# Side-chain changes in a nanobody against a Two component regulator three Y domain-containing protein

Target, Two component regulator three Y domain-containing protein: MTNEVNWEAAYNDLKSQITFMMEDTRQLLVDNPVKLKINKIVVDKDETFSSLIVDASGDTMMYACYLYHQRSKKELVKTKYQYSNTFVFQLPKGKYFARLFVKNRMTGQKEIDTISFTV

Starting nanobody, numbered sequentially rather than by an antibody scheme: QVQLQESGGGLVQPGGSLRLSCAASGFTFDNVALGWFRQAPGKEREFVAASFSGSDLTNYADSVKGRFTISTDNAKNTVYLQMNSLNSGDTAVYYCAAYRARLTRDGTVSRYWYWGQGTQVTVSS

Structure prediction before any mutation:
């Protein structure tokens, strides 16, 4: 006995099921929001790059970062919102502070925190 | 799988120009730094230029400021390095690189470097 699978139809069915699952999950998140919270901001320094990593809890989160010189308060960077919680910069030696933003893309709820660091 | 492929290297006379390209796959530009590094024979690999996702910020090594320009084309998933006013000190293998850092569940930071195979740039009369 042999059963032949129409792999193209099976692939399209799976793709449709994934799409429906994603839409259903999105609606559940809108109806039952997890509280948006910034738990901590981690500063990681490599020889070349400095990374700011936002550890946050919430649904459908997007992240932004504003970076400044600490003393002059000169604005160096204003990022757009992105899905990644990580911001990587090549920075000269100096003192900086950053404002980190997290928002729920679906509800518009937003949380802000700051961190100061030396490179 | 992150993959980086450089092109556009070659031989050029002093004062000339070259444009390097790096085709990237296996990641979105919103979670990595993209950049160019170079390594001359007998020297350590050195930073040349970087572009950062989510911002217009670009940074350059002092030795190339005003002569080199990094740019990206997100639609083509490609990063470029325009090199003008080349001199013999620019002779090197040029590498496209991507860098990301990730906070793991146990609270440590994992750092990931992805490198292309390199493209030779030679500046000689």
């Amino acid at each position: 006995m042999t059963n032949e699978v129409n792999w193209e139809a099976a692939y399209n069915d799976l793709k449709s099921q994934i799409t429906f699952m994603m839409e259903d999950t999105r609606q559940l998140l809108v109806d039952n929001p997890v509280k948006l919270k910034i738990n901590k901001i981690v500063v990681d320094k490599d020889e070349t790059f400095s990374s700011l990593i936002v550890d946050a809890s919430g649904d459908t989160m997007m992240y932004a970062c504003y970076l400044y010189h600490q003393r002059s308060k000169k604005e160096l960077v204003k990022t757009k919102y992105q899905y990644s919680n990580t911001f990587v910069f090549q920075l000269p030696k100096g003192k900086y502070f950053a404002r980190l933003f997290v928002k729920n893309r679906m509800t518009g709820q937003k949380e802000i925190d700051t961190i100061s660091f030396t490179v | 799988q992150v993959q980086l492929q450089e092109s556009g290297g070659g031989l050029v006379q002093p004062g000339g120009s070259l444009r390097l390209s790096c085709a990237a796959s296996g990641f979105t530009f919103d979670n990595v730094a993209l950049g160019w590094f170079r390594q001359a024979p007998g020297k350590e690999r050195e930073f040349v230029a970087a572009s950062f996702s989510g911002s217009d910020l670009t940074n350059y090594a002092d030795s190339v400021k005003g002569r080199f320009t990094i740019s990206t084309d997100n639609a083509k998933n490609t990063v470029y390095l325009q090199m003008n006013s080349l001199n013999s000190g620019d002779t090197a293998v040029y590498y496209c690189a991507a860098y990301r850092a990730r906070l793991t569940r146990d609270g440590t930071v994992s750092r990931y470097w992805y490198w292309g195979q390199g493209t030779q740039v030679t500046v000689s009369s």

All structures and outcomes described here were computed, and none was measured in an experiment.

## G54F

G54F, in the binder's CDR2, was predicted to leave the stability of the complex about the same. Glycine had shared a backbone hydrogen bond with target K80. Phenylalanine instead lay against target T79, F87, V88 and F89, while binder S55 lost contact with T79 and binder N31 met target S84. These gains and losses may have cancelled, and the starting design remained the reference.

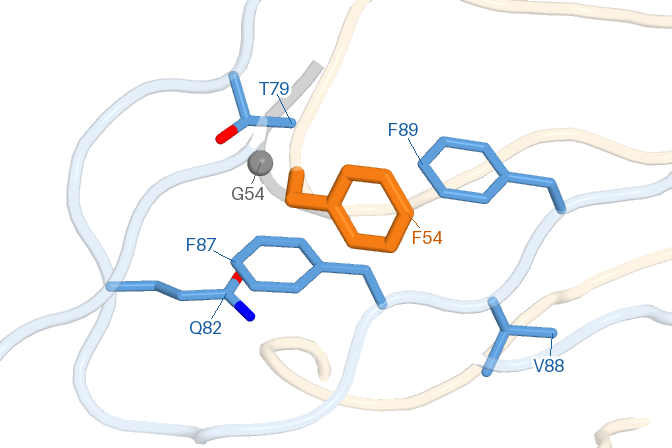
G54F, with the old residue in gray, the new one in orange, and target T79, Q82, F87, V88 and F89 in blue. These views use one predicted model apiece and draw its polar contacts as dashes; a bond that most other predictions lack is treated as absent in the text.

## S53H

The predicted effect of S53H, also in CDR2, was neutral. Serine and histidine both only grazed target Q82, so the larger ring apparently found little to engage. The change was not kept.

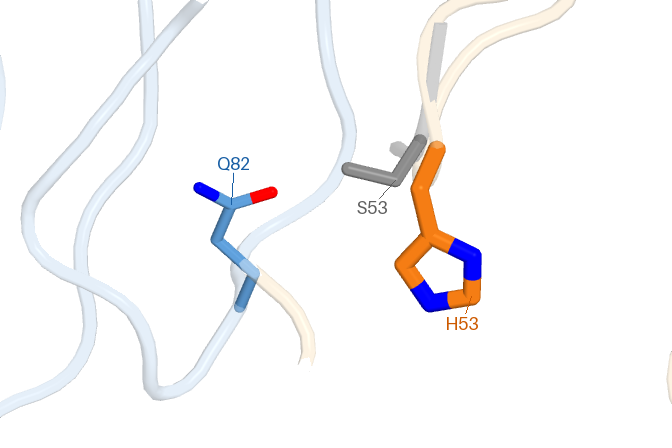
S53H beside target Q82.

## N59T

The CDR2 variant N59T was expected to be a stronger binder. Asparagine had hydrogen-bonded to both the side chain and the backbone of target Q90, whereas threonine kept only the side-chain bond. Hydrogen bonding therefore did not explain the gain, although a shorter, branched residue may have fitted more easily into the strand. This variant became the reference.

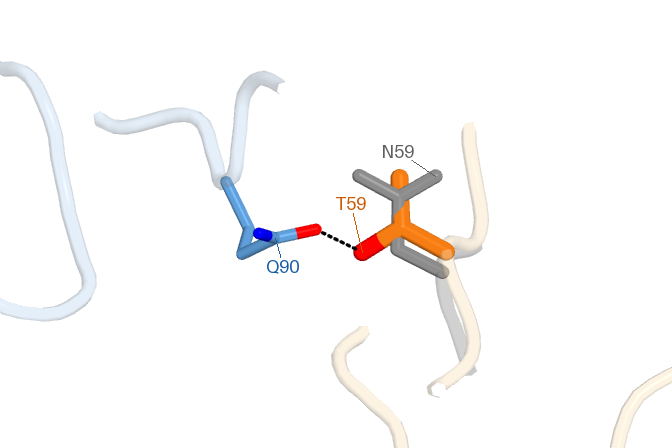
N59T beside target Q90.

## F52Y

F52Y, in CDR2, was computed to be neither favorable nor unfavorable. Phenylalanine had rested on target F49, V88, F89 and Q90. Tyrosine packed against target F87 and V88 and formed hydrogen bonds to Q82 and the T86 backbone. The new polar contacts seemed only to compensate for the packing given up, and phenylalanine was retained.

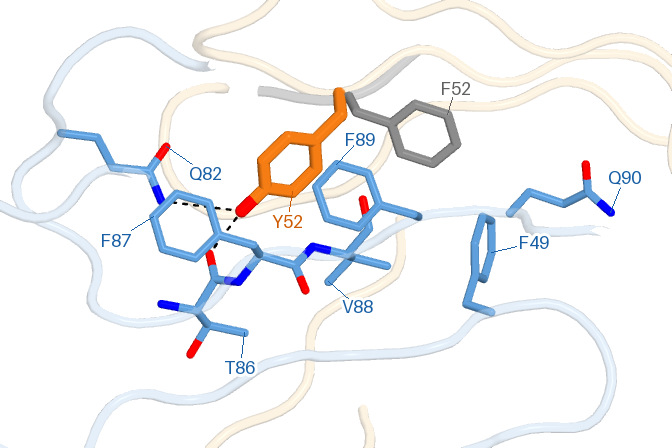
F52Y with target F49, Q82, T86, F87, V88, F89 and Q90.

## R111H

In CDR3, R111H was predicted to destabilize the complex. Arginine had formed a salt bridge with target D44. Histidine still touched D44 and hydrogen-bonded to it, but, being shorter and mostly uncharged at neutral pH, it was probably a poorer partner for the carboxylate. The reference kept arginine.

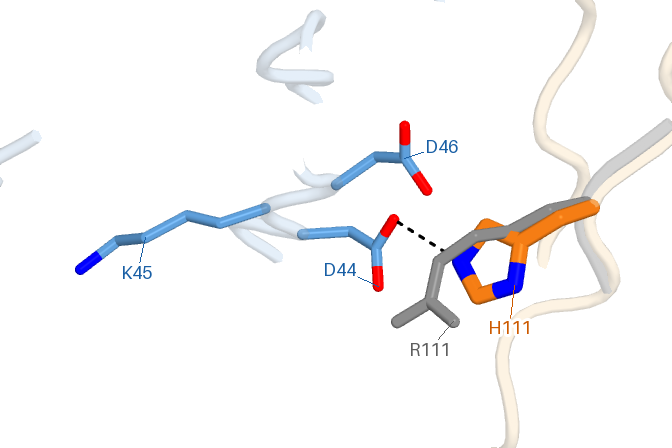
R111H with target D44, K45 and D46.

## W113N

W113N, in CDR3, was expected to give a much weaker binder. The broad tryptophan ring had covered target T48 and F49, while asparagine merely brushed target D46. Losing that nonpolar cover likely outweighed a new hydrogen bond between binder N31 and target S84. The change was discarded.

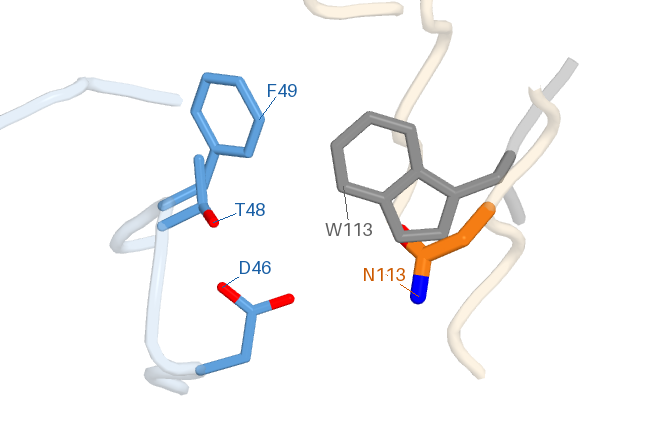
W113N with target D46, T48 and F49.

## N31G

The CDR1 change N31G was computed to be favorable. Asparagine had only skimmed target S84, and glycine made similarly faint contact with target Q82, S84, T86 and V88. The clearer difference lay next door, where binder D30 now packed against target Q82 and hydrogen-bonded to the backbone of Y83 and S84. Framework residue F37 of the binder lost contact with target T48.

Removing the side chain probably let CDR1 settle closer to the target. The new reference carried N31G and N59T.

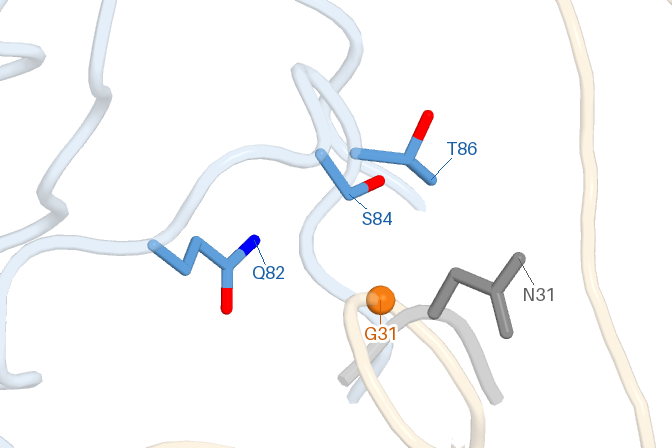
N31G with target Q82, S84 and T86.

## Y99A

Y99A, in CDR3, had a strongly negative predicted effect. Tyrosine had spanned target D46, F49 and V88, but alanine reached only F49. Binder A50 and F52 also lost contact with F49, suggesting that the ring had helped hold the surrounding cluster together. Although binder W113 gained a hydrogen bond to target D46, the variant was dropped.

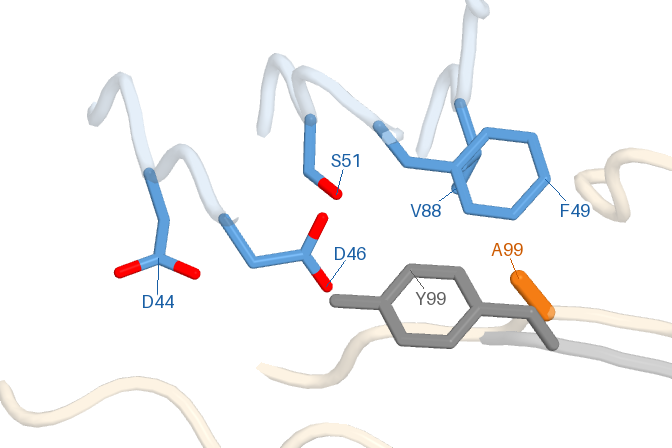
Y99A with target D44, D46, F49, S51 and V88.

## V109I

Little difference in stability was predicted for V109I in CDR3. Valine had touched target D44 and I53, whereas isoleucine touched only D44. The extra carbon thus brought no new packing partner, and valine stayed.

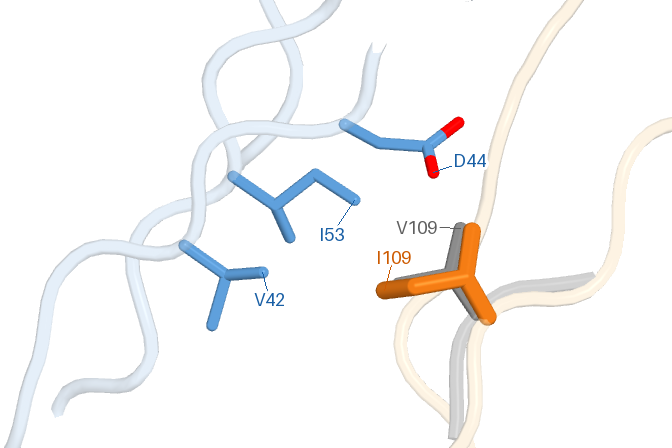
V109I with target V42, D44 and I53.

## Y99F

The CDR3 variant Y99F was expected to bind about as well as the reference. Phenylalanine preserved the packing against target D46, F49 and V88, and binder R111 gained contact with D46. Together with Y99A, this suggested that the ring mattered and the hydroxyl was dispensable. The reference retained tyrosine.

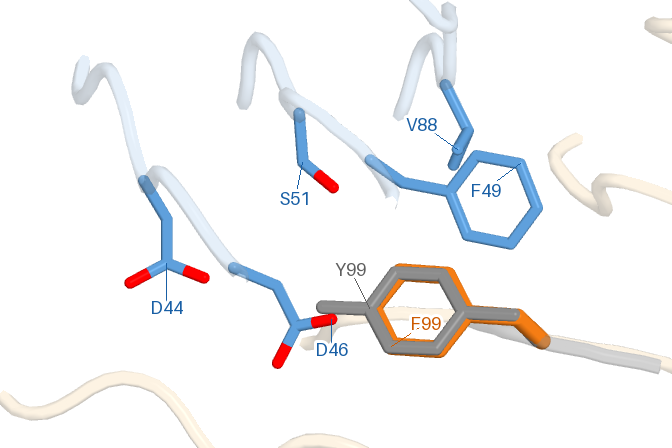
Y99F with target D44, D46, F49, S51 and V88.

## A101N

A101N, in CDR3, was computed to be unfavorable. The alanine backbone had hydrogen-bonded to target T86, and asparagine replaced that link with one to target S51. Since both residues offer the same backbone groups, the larger side chain may have shifted the loop out of position. The change was not adopted.

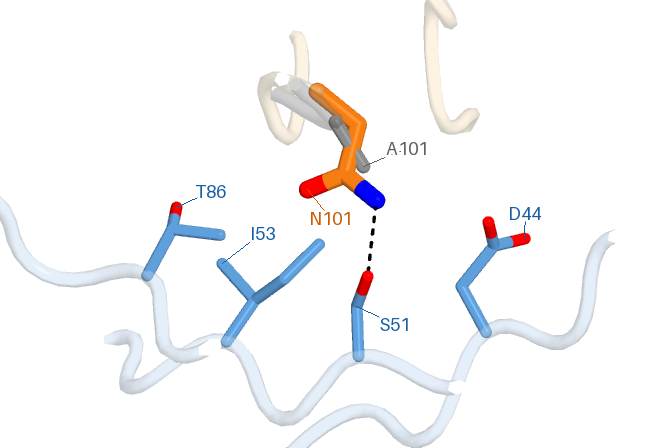
A101N with target D44, S51, I53 and T86.

## G31L

G31L was predicted to destabilize the complex greatly. Glycine had lain close to target Q82, S84, T86 and V88, but leucine found no lasting contact. Binder D30 lost its packing on target Q82 and its hydrogen bonds to the Y83 and S84 backbone.

Binder V32 now met target T86 and V88, and binder Y99 hydrogen-bonded to target D46, evidently without making up the loss. The bulky side chain appeared to have displaced CDR1, and glycine was kept.

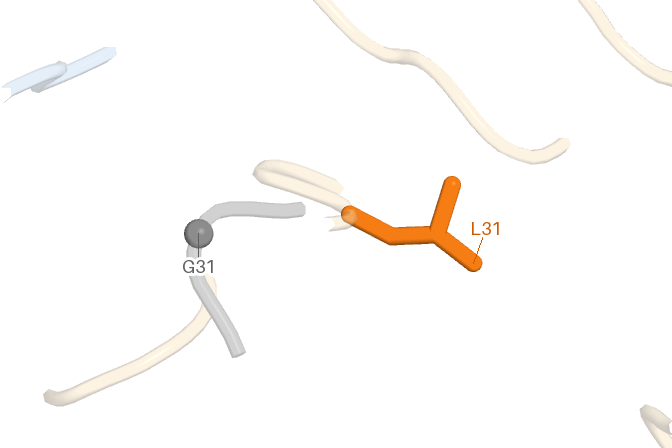
G31L, with the old binder laid onto the new pose and no target residue close enough to be drawn.

## G54N

The predicted effect of G54N, in CDR2, was positive. Asparagine preserved glycine's backbone hydrogen bond with target K80 and added a hydrogen bond to target Q82, although binder D30 no longer packed against Q82. Unlike phenylalanine at this position, the small amide added a contact while leaving the backbone link intact, which probably accounted for the gain. G54N joined N31G and N59T in the reference.

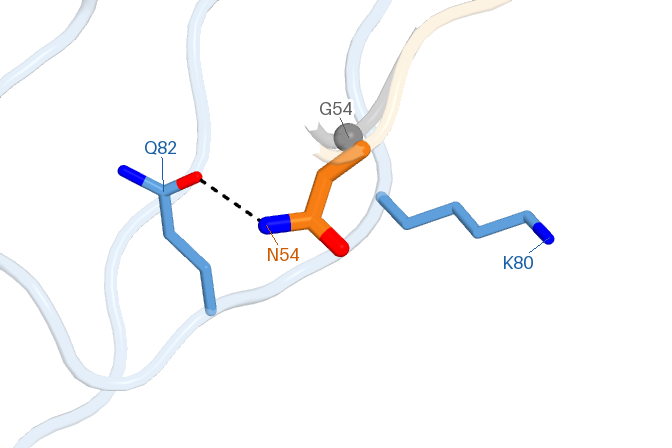
G54N with target K80 and Q82.

## V109I in the N54 background

Made in the updated reference, V109I was again computed to be about neutral. Isoleucine kept valine's contact with target D44 but not with I53, and binder R111 lost a hydrogen bond to the backbone of target K45. These losses had little apparent cost, but nothing was gained, and valine remained.

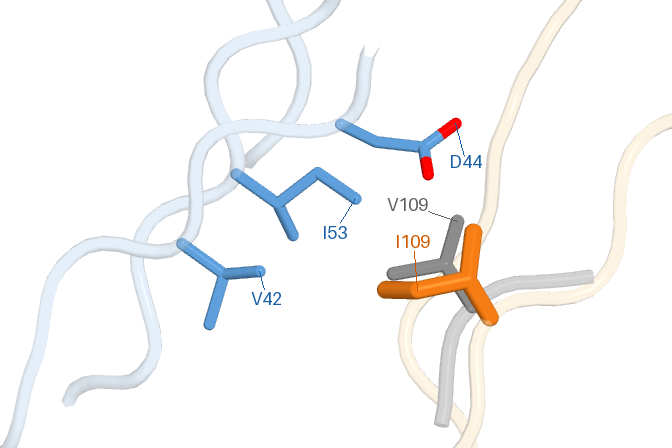
V109I in the N54 background, with target V42, D44 and I53.

## G31K

The CDR1 variant G31K was expected to be a far weaker binder. Lysine gave up glycine's light contacts with target Q82, S84, T86 and V88 and formed no stable ones. Binder D30 lost its packing on target S84 and its hydrogen bonds to the Y83 and S84 backbone, while binder F37 and N54 gained packing on target T48 and Q82, respectively.

Charged lysine and nonpolar leucine thus had much the same effect, pointing to bulk or the loss of glycine's flexibility as the cause. The reference was unchanged.

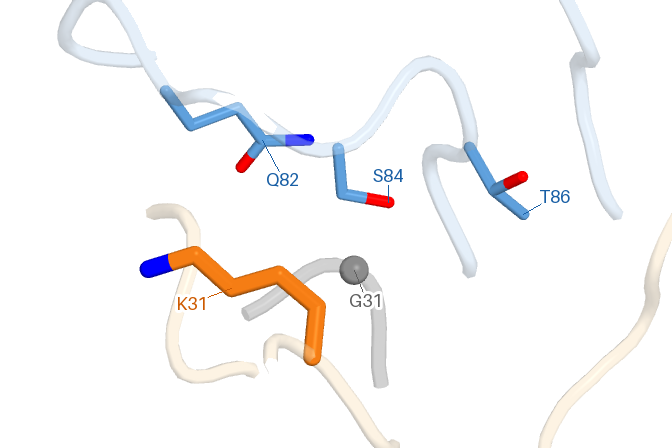
G31K with target Q82, S84 and T86.

## The final design

The best design combined N31G, G54N and N59T. It was expected to be a much stronger binder than the starting nanobody, and its interface was modelled with confidence.

Final sequence: QVQLQESGGGLVQPGGSLRLSCAASGFTFDGVALGWFRQAPGKEREFVAASFSNSDLTTYADSVKGRFTISTDNAKNTVYLQMNSLNSGDTAVYYCAAYRARLTRDGTVSRYWYWGQGTQVTVSS

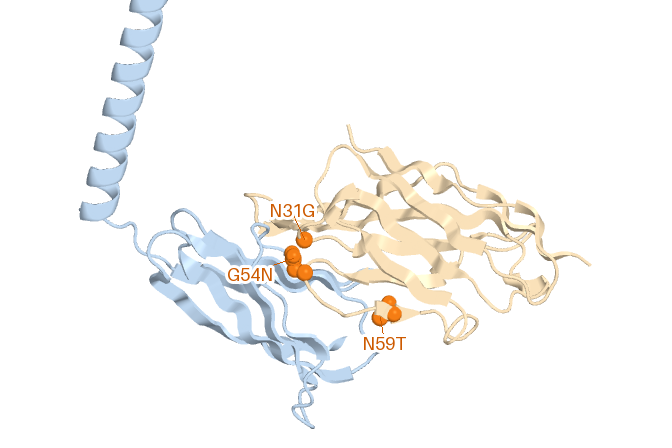
The final complex, with the target in pale blue, the binder in pale orange, and the side chains that differ from the start as orange spheres.

## What the target wants from a binder

The predictions favored aromatic cover over the target patch formed by T48, F49 and V88. Binder W113 and a ring at position 99, either tyrosine or phenylalanine, supplied it, and small replacements were very costly. Binder A33, A50 and F52 completed the cluster, with tyrosine tolerated at 52. Nearby, binder L103 and V109 packed against target I53, and isoleucine at 109 offered no advantage.

Around this core, the predictions favored well-placed polar partners: binder R111 for target D44, N54 for target K80 and Q82, and T59 for target Q90. They also favored small residues where the binder's main chain approached the target. Glycine at binder position 31 appeared to let D30 reach the backbone of target Y83 and S84, and alanine at 101 preserved a backbone hydrogen bond to target T86.

The changes to avoid, according to the predictions, were adding bulk at binder positions 31 or 101, removing the rings at 99 or 113, and giving up the salt bridge at 111.